The surface covered by this binder is mostly helical, with loops at its edges, and it mixes hydrophobic side chains with a few charged ones. It belongs to a YlxR domain-containing protein, and the binder is a nanobody. Everything said here about structures and binding comes from computational prediction, and none of it from the bench.

The target sequence is: MVRRALPERTCVGCRSRAPARELLRIVAVGDGAGHSLRPDPTRRLPGRGAHVHPDPACFAQAVRRRAFGRALRVTGVPDHGELAKHLDAPTTTSGQPDRTRVASKVGRPT

The starting nanobody is: DVQLVESGGGLVQPGGSLRLSCAASESISRYYFMAWYRQGPGEQRELVAVISSNLRTGYADSVKGRFTISRDNAKNMVYLLMSNLRPEDTAVYYCNRLEGEPWGQGTQVTVSS

Numbering runs sequentially along each chain, without an antibody scheme. Each round makes substitutions in the nanobody and compares the result with the parent, the best design up to that point.

## Round 1: positions 32 and 52

We change tyrosine 32 to aspartate and serine 52 to histidine, and computed binding goes down sharply. In the parent, Tyr32 of CDR1 lies against the target's Ala84, Lys85 and Asp88, while Ser52 of CDR2 hydrogen-bonds to Asp88. The variant has no reliable placement, and we cannot separate the two effects.

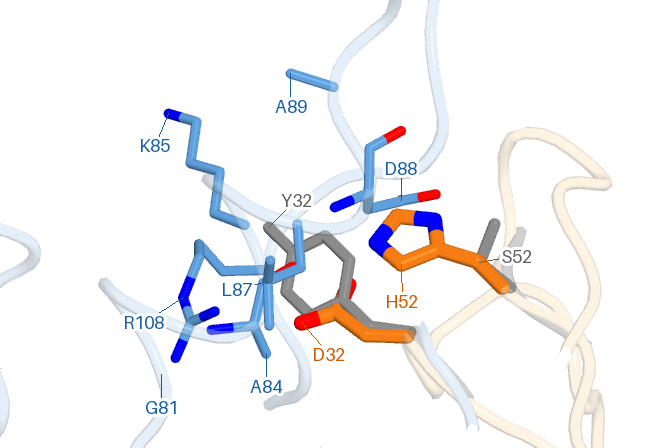
Tyrosine 32 to aspartate and serine 52 to histidine, overlaid on the parent's pose, with old side chains gray, new ones orange, and target residues including Ala84, Lys85 and Asp88 blue. Each close-up shows one of several predicted models, with close polar atoms joined by dashes; some don't hold up in repeat predictions, and the text doesn't count them.

## Round 2: positions 30 and 52

Arginine 30 to lysine, with serine 52 to aspartate, ranks far worse. Arg30 in CDR1 only grazes the target's Val106, whereas Ser52 bonds to Asp88. Aspartate there would bring two negative charges together, a plausible cause, though the pair yields no trustworthy complex to inspect.

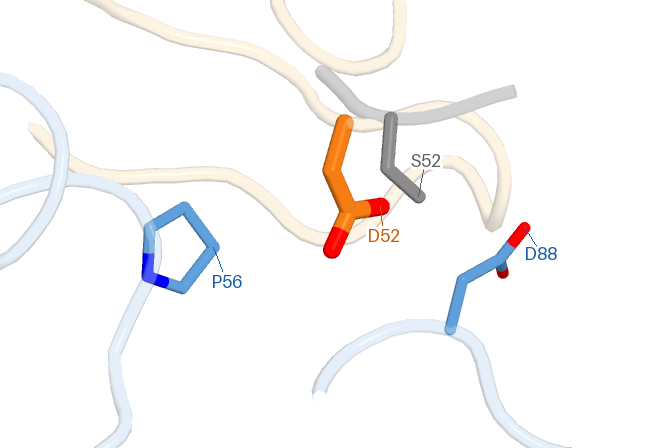
Serine 52 to aspartate, near the target's Pro56 and Asp88.

## Round 3: position 98

With leucine 98 to arginine, the design ranks much lower. This CDR3 leucine rests on the target's Phe59, Ala60 and Val63. The variant's position is uncertain, but a hydrophobic patch probably accommodates a long, charged side chain poorly.

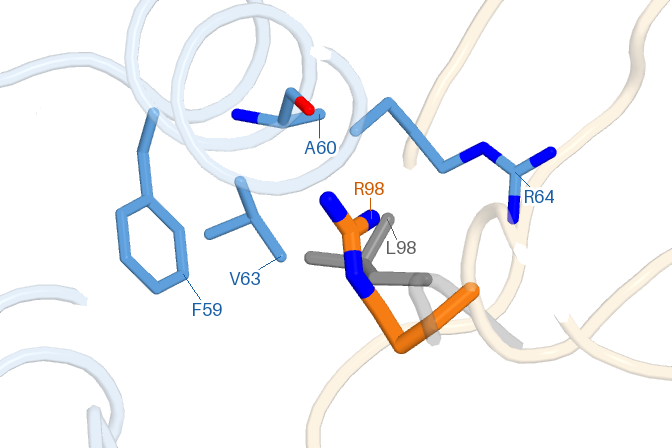
Leucine 98 to arginine, overlaid on the parent's pose beside target Phe59, Ala60, Val63 and Arg64.

## Round 4: position 52

Serine 52 to asparagine ranks worse. The hydrogen bond to the target's Asp88 gives way to faint contact with Pro56, Leu87 and Asp88. Nearby, the binder's Asn54 loses its backbone bond to Asp88, and its Arg56 loses the bond to Leu87's backbone. A larger side chain seems to disturb the surrounding network.

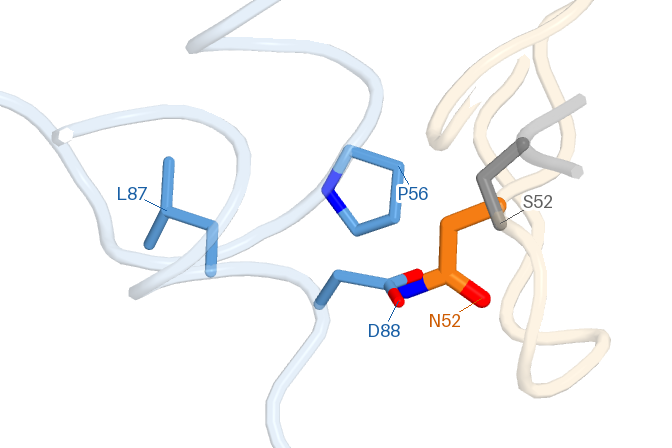
Serine 52 to asparagine, with target Pro56, Leu87 and Asp88.

## Round 5: position 100

Next is glycine 100 to leucine, and computed binding goes up. Glycine makes no lasting contact, but leucine reaches from CDR3 to the target's His80, and the binder's Glu99 now meets target Arg64. The added surface may explain the gain. This variant becomes the parent.

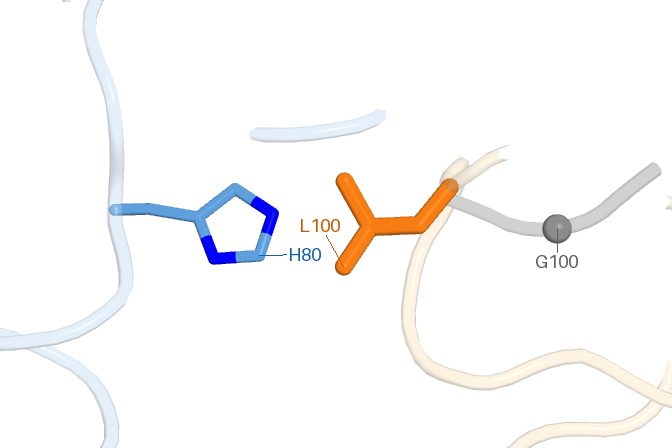
Glycine 100 to leucine, beside the target's His80.

## Round 6: position 56

Changing arginine 56 to threonine sends computed binding down steeply. The CDR2 arginine hydrogen-bonds to the backbone of target Leu87; the shorter threonine just leans on Pro56. The nanobody shifts, its Arg30 meeting target Ala89 and Thr91 while its Tyr32 leaves Ala84, Lys85 and Asp88. Arginine's reach apparently helps fix the orientation.

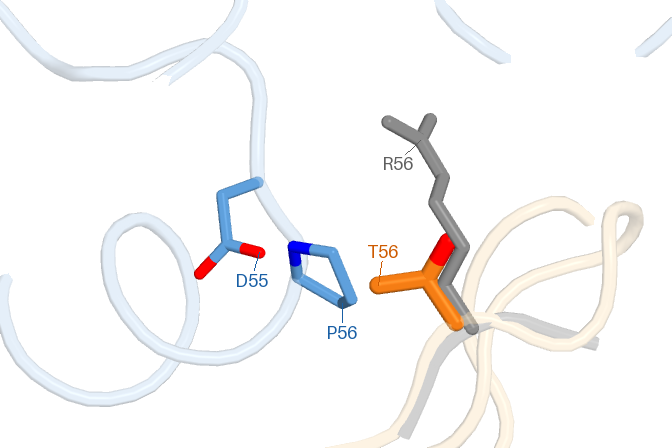
Arginine 56 to threonine near target Asp55 and Pro56, with the parent overlaid on the new pose.

## Round 7: position 33

Phenylalanine 33 to leucine ranks lower. The CDR1 ring spans the target's Pro56, Phe59, Ala84, Leu87 and Asp88, and leucine keeps only Pro56. The binder moves much as in the previous round. Hydrophobicity alone, it seems, cannot replace the ring's breadth.

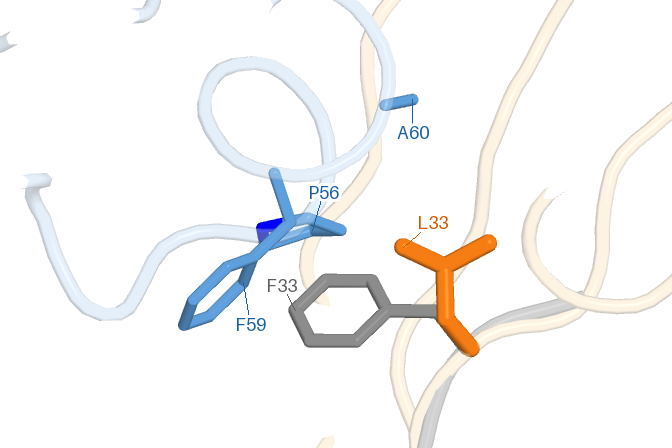
Phenylalanine 33 to leucine by target Pro56, Phe59 and Ala60, with the parent overlaid on the new pose.

## Round 8: positions 32 and 53

Together, tyrosine 32 to threonine and serine 53 to aspartate rank far lower. Ser53 in CDR2 bonds to target Asp88 through both side chain and backbone, while aspartate holds no stable contact. The binder is displaced, with Thr32 now at the target's Val29 and Gly30. Repulsion from Asp88 is a reasonable suspect, but neither substitution is isolated.

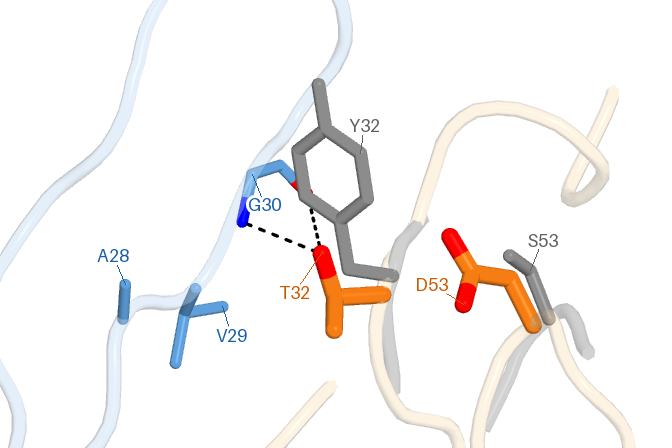
Tyrosine 32 to threonine and serine 53 to aspartate, with target Ala28, Val29 and Gly30 and the parent overlaid on the new pose.

## Round 9: position 100

Leucine 100 to glutamine leaves computed binding about level. Glutamine merely brushes the target's His80, so leucine's closer contact may not be the whole reason it outranks glycine. The parent keeps leucine.

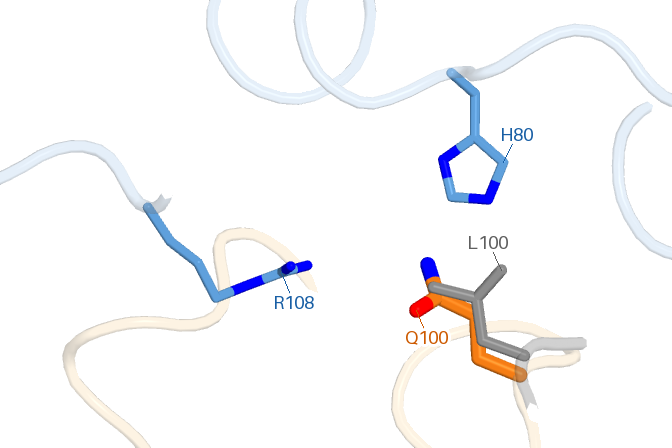
Leucine 100 to glutamine, with target His80 and Arg108.

## Round 10: positions 30 and 50

For arginine 30 to aspartate plus valine 50 to serine, computed binding goes far down. In this parent, Arg30 touches target Thr110, and Val50 of CDR2 covers Pro56 and Ala60. No dependable arrangement emerges. Losing the hydrophobic cover could be responsible, as could the charge reversal.

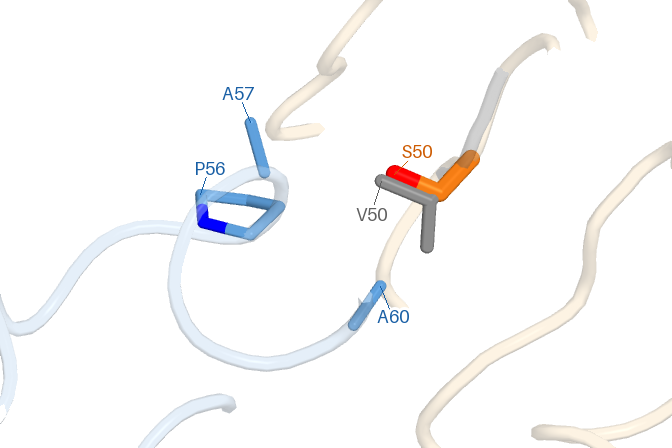
Valine 50 to serine, overlaid on the parent's pose near target Pro56, Ala57 and Ala60.

## Round 11: position 32

Tyrosine 32 to aspartate, now alone, ranks about the same, and the parent stays. Aspartate still meets the target's Ala84, Lys85 and Asp88, despite sharing Asp88's charge, and gives up tyrosine's contacts with Val106, Arg108 and Pro109. The ring looks dispensable, which points toward His52 in round 1, although the parent differed then.

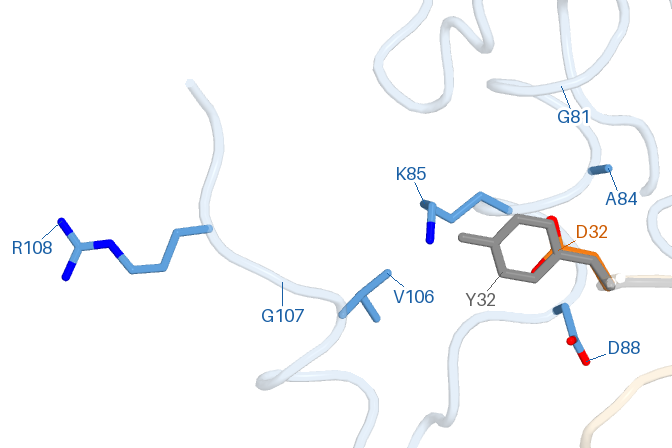
Tyrosine 32 to aspartate, among target residues including Ala84, Lys85, Asp88 and Arg108.

## Round 12: positions 32 and 97

The design ranks worse with tyrosine 32 to methionine and arginine 97 to glutamate. Methionine retains target Ala84 and Lys85 but misses Asp88, and CDR3 position 97 loses its light touch on His80. The binder's Glu99 gains a bond to His80 while leaving Val63 and Arg64. Either substitution could account for the drop.

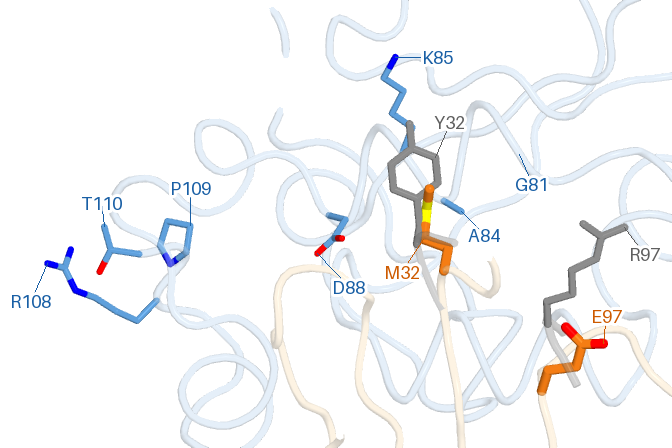
Tyrosine 32 to methionine and arginine 97 to glutamate, with target residues including Ala84, Lys85 and Asp88.

## Round 13: position 32

Tyrosine 32 to asparagine ranks higher. Asparagine keeps tyrosine's contacts with the target's Ala84, Lys85 and Asp88 and adds a hydrogen bond to Asp88. It is about the size of aspartate, but its neutral amide can donate to a carboxylate, which likely explains the difference. We carry it forward.

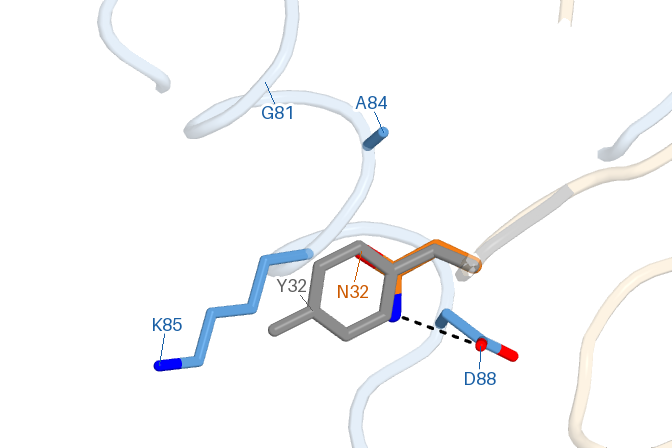
Tyrosine 32 to asparagine by target Ala84, Lys85 and Asp88, with the parent overlaid on the new pose.

## Round 14: positions 54 and 99

When we combine asparagine 54 to arginine with glutamate 99 to aspartate, computed binding goes up. In CDR2, arginine gives up the bond between its side chain and target Asp88's, keeps those involving backbone, and lies along Asp88 and Pro90. In CDR3, aspartate leaves target Val63 but forms a salt bridge with Arg64. Either or both may help, and both enter the parent.

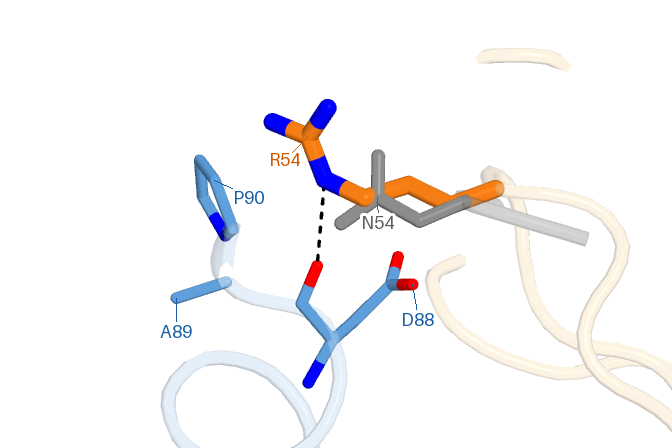
Asparagine 54 to arginine, with target Asp88, Ala89 and Pro90.

## Round 15: position 98

Leucine 98 to histidine ranks much worse. Histidine still contacts the target's Phe59 and Ala60 and adds Val63, but the backbone hydrogen bond to His80 disappears. A polar ring probably suits this greasy patch less well than leucine.

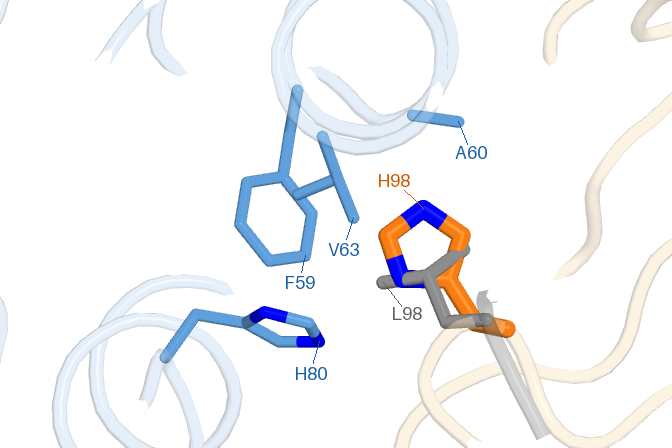
Leucine 98 to histidine, with target Phe59, Ala60, Val63 and His80.

## Round 16: positions 50 and 98

Valine 50 to isoleucine with leucine 98 to phenylalanine brings computed binding down heavily. Ile50 keeps target Pro56 but loses Ala60. Phe98 touches Phe59, Ala60, Val63 and His80, yet lacks the backbone bond, and the binder's Asp99 salt bridge and Leu100 contact with His80 also go. Extra bulk at one or both positions may spoil the fit.

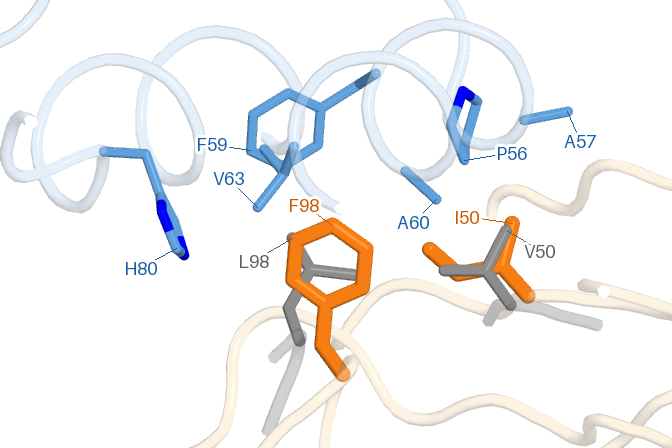
Valine 50 to isoleucine and leucine 98 to phenylalanine, with target residues including Pro56, Phe59, Ala60 and His80.

## Round 17: position 57

After threonine 57 to isoleucine, the ranking is essentially unchanged. Both side chains only skim target Pro56 from CDR2. The binder's Arg56 trades its contacts with target Pro54 and Pro56 for a bond to Ala89's backbone, apparently an even exchange. The parent keeps threonine.

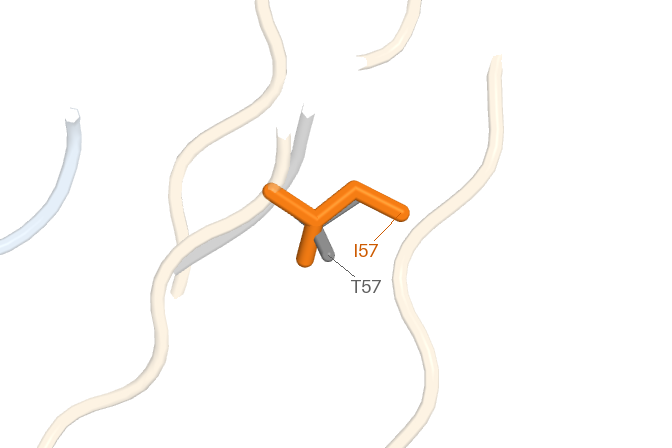
Threonine 57 to isoleucine, with no target residue near enough to draw.

## Round 18: position 33

Phenylalanine 33 to isoleucine ranks far worse. Of the ring's target contacts, only Phe59 survives. The binder's Asn32 also loses Lys85 and its bond to Asp88, and Val50 slips from Ala60 to Ala57. As with leucine, a smaller side chain seems unable to bridge the site.

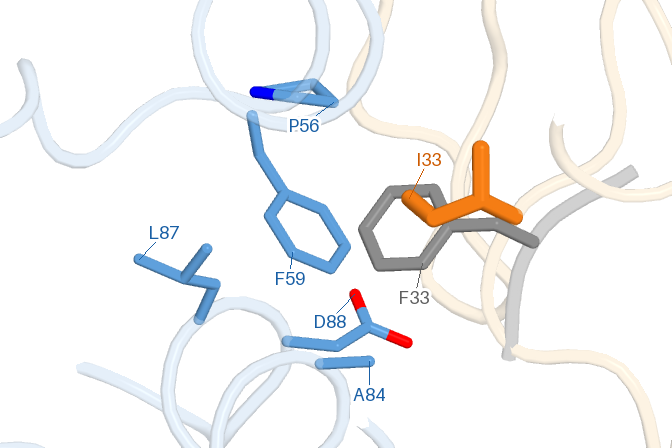
Phenylalanine 33 to isoleucine, with target Pro56, Phe59, Ala84, Leu87 and Asp88.

## What this target wants

The best design comes from round 14 and carries Asn32, Arg54, Asp99 and Leu100. It ranks far higher than the start, and its interface is predicted with confidence.

Its sequence is: DVQLVESGGGLVQPGGSLRLSCAASESISRYNFMAWYRQGPGEQRELVAVISSRLRTGYADSVKGRFTISRDNAKNMVYLLMSNLRPEDTAVYYCNRLDLEPWGQGTQVTVSS

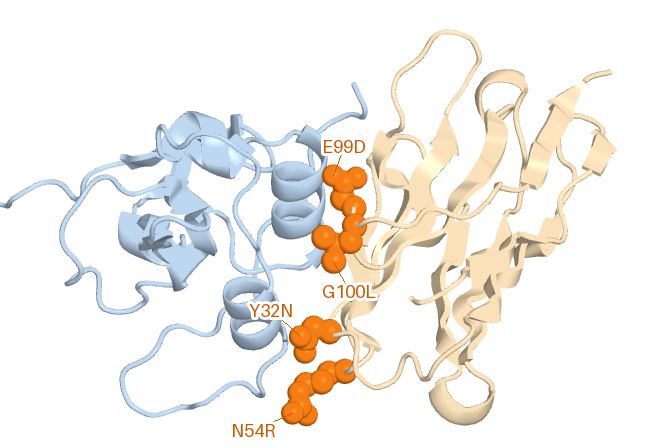
The final complex, with the target pale blue, the binder pale orange and side chains that differ from the start as orange spheres.

The predictions favor a closely fitted hydrophobic center: binder Phe33 spanning target Pro56, Phe59, Ala84 and Leu87, Leu98 on Phe59 and Ala60, and probably Val50 on Pro56 and Ala60. Framework Tyr37, Arg45 and Leu47 add contacts that no round tests.

Around the target's Asp88, they favor hydrogen-bond donors: the binder's Asn32, the small Ser52 and Ser53, and the backbone at 54. Binder Arg56 supplies the reach to the target's backbone at Pro54 and Leu87. Arg54 and Asp99, the latter bridging to target Arg64, are favored as a pair. Near target His80, leucine at 100 is preferred to glycine, and glutamine does about as well.

The predictions argue against smaller aliphatic residues at 33, arginine or histidine at 98, a short threonine at 56 and a larger side chain at 52. On the weaker evidence of paired substitutions, they also discourage added bulk at 50 and 98, serine at 50, and negative charge at 52 or 53.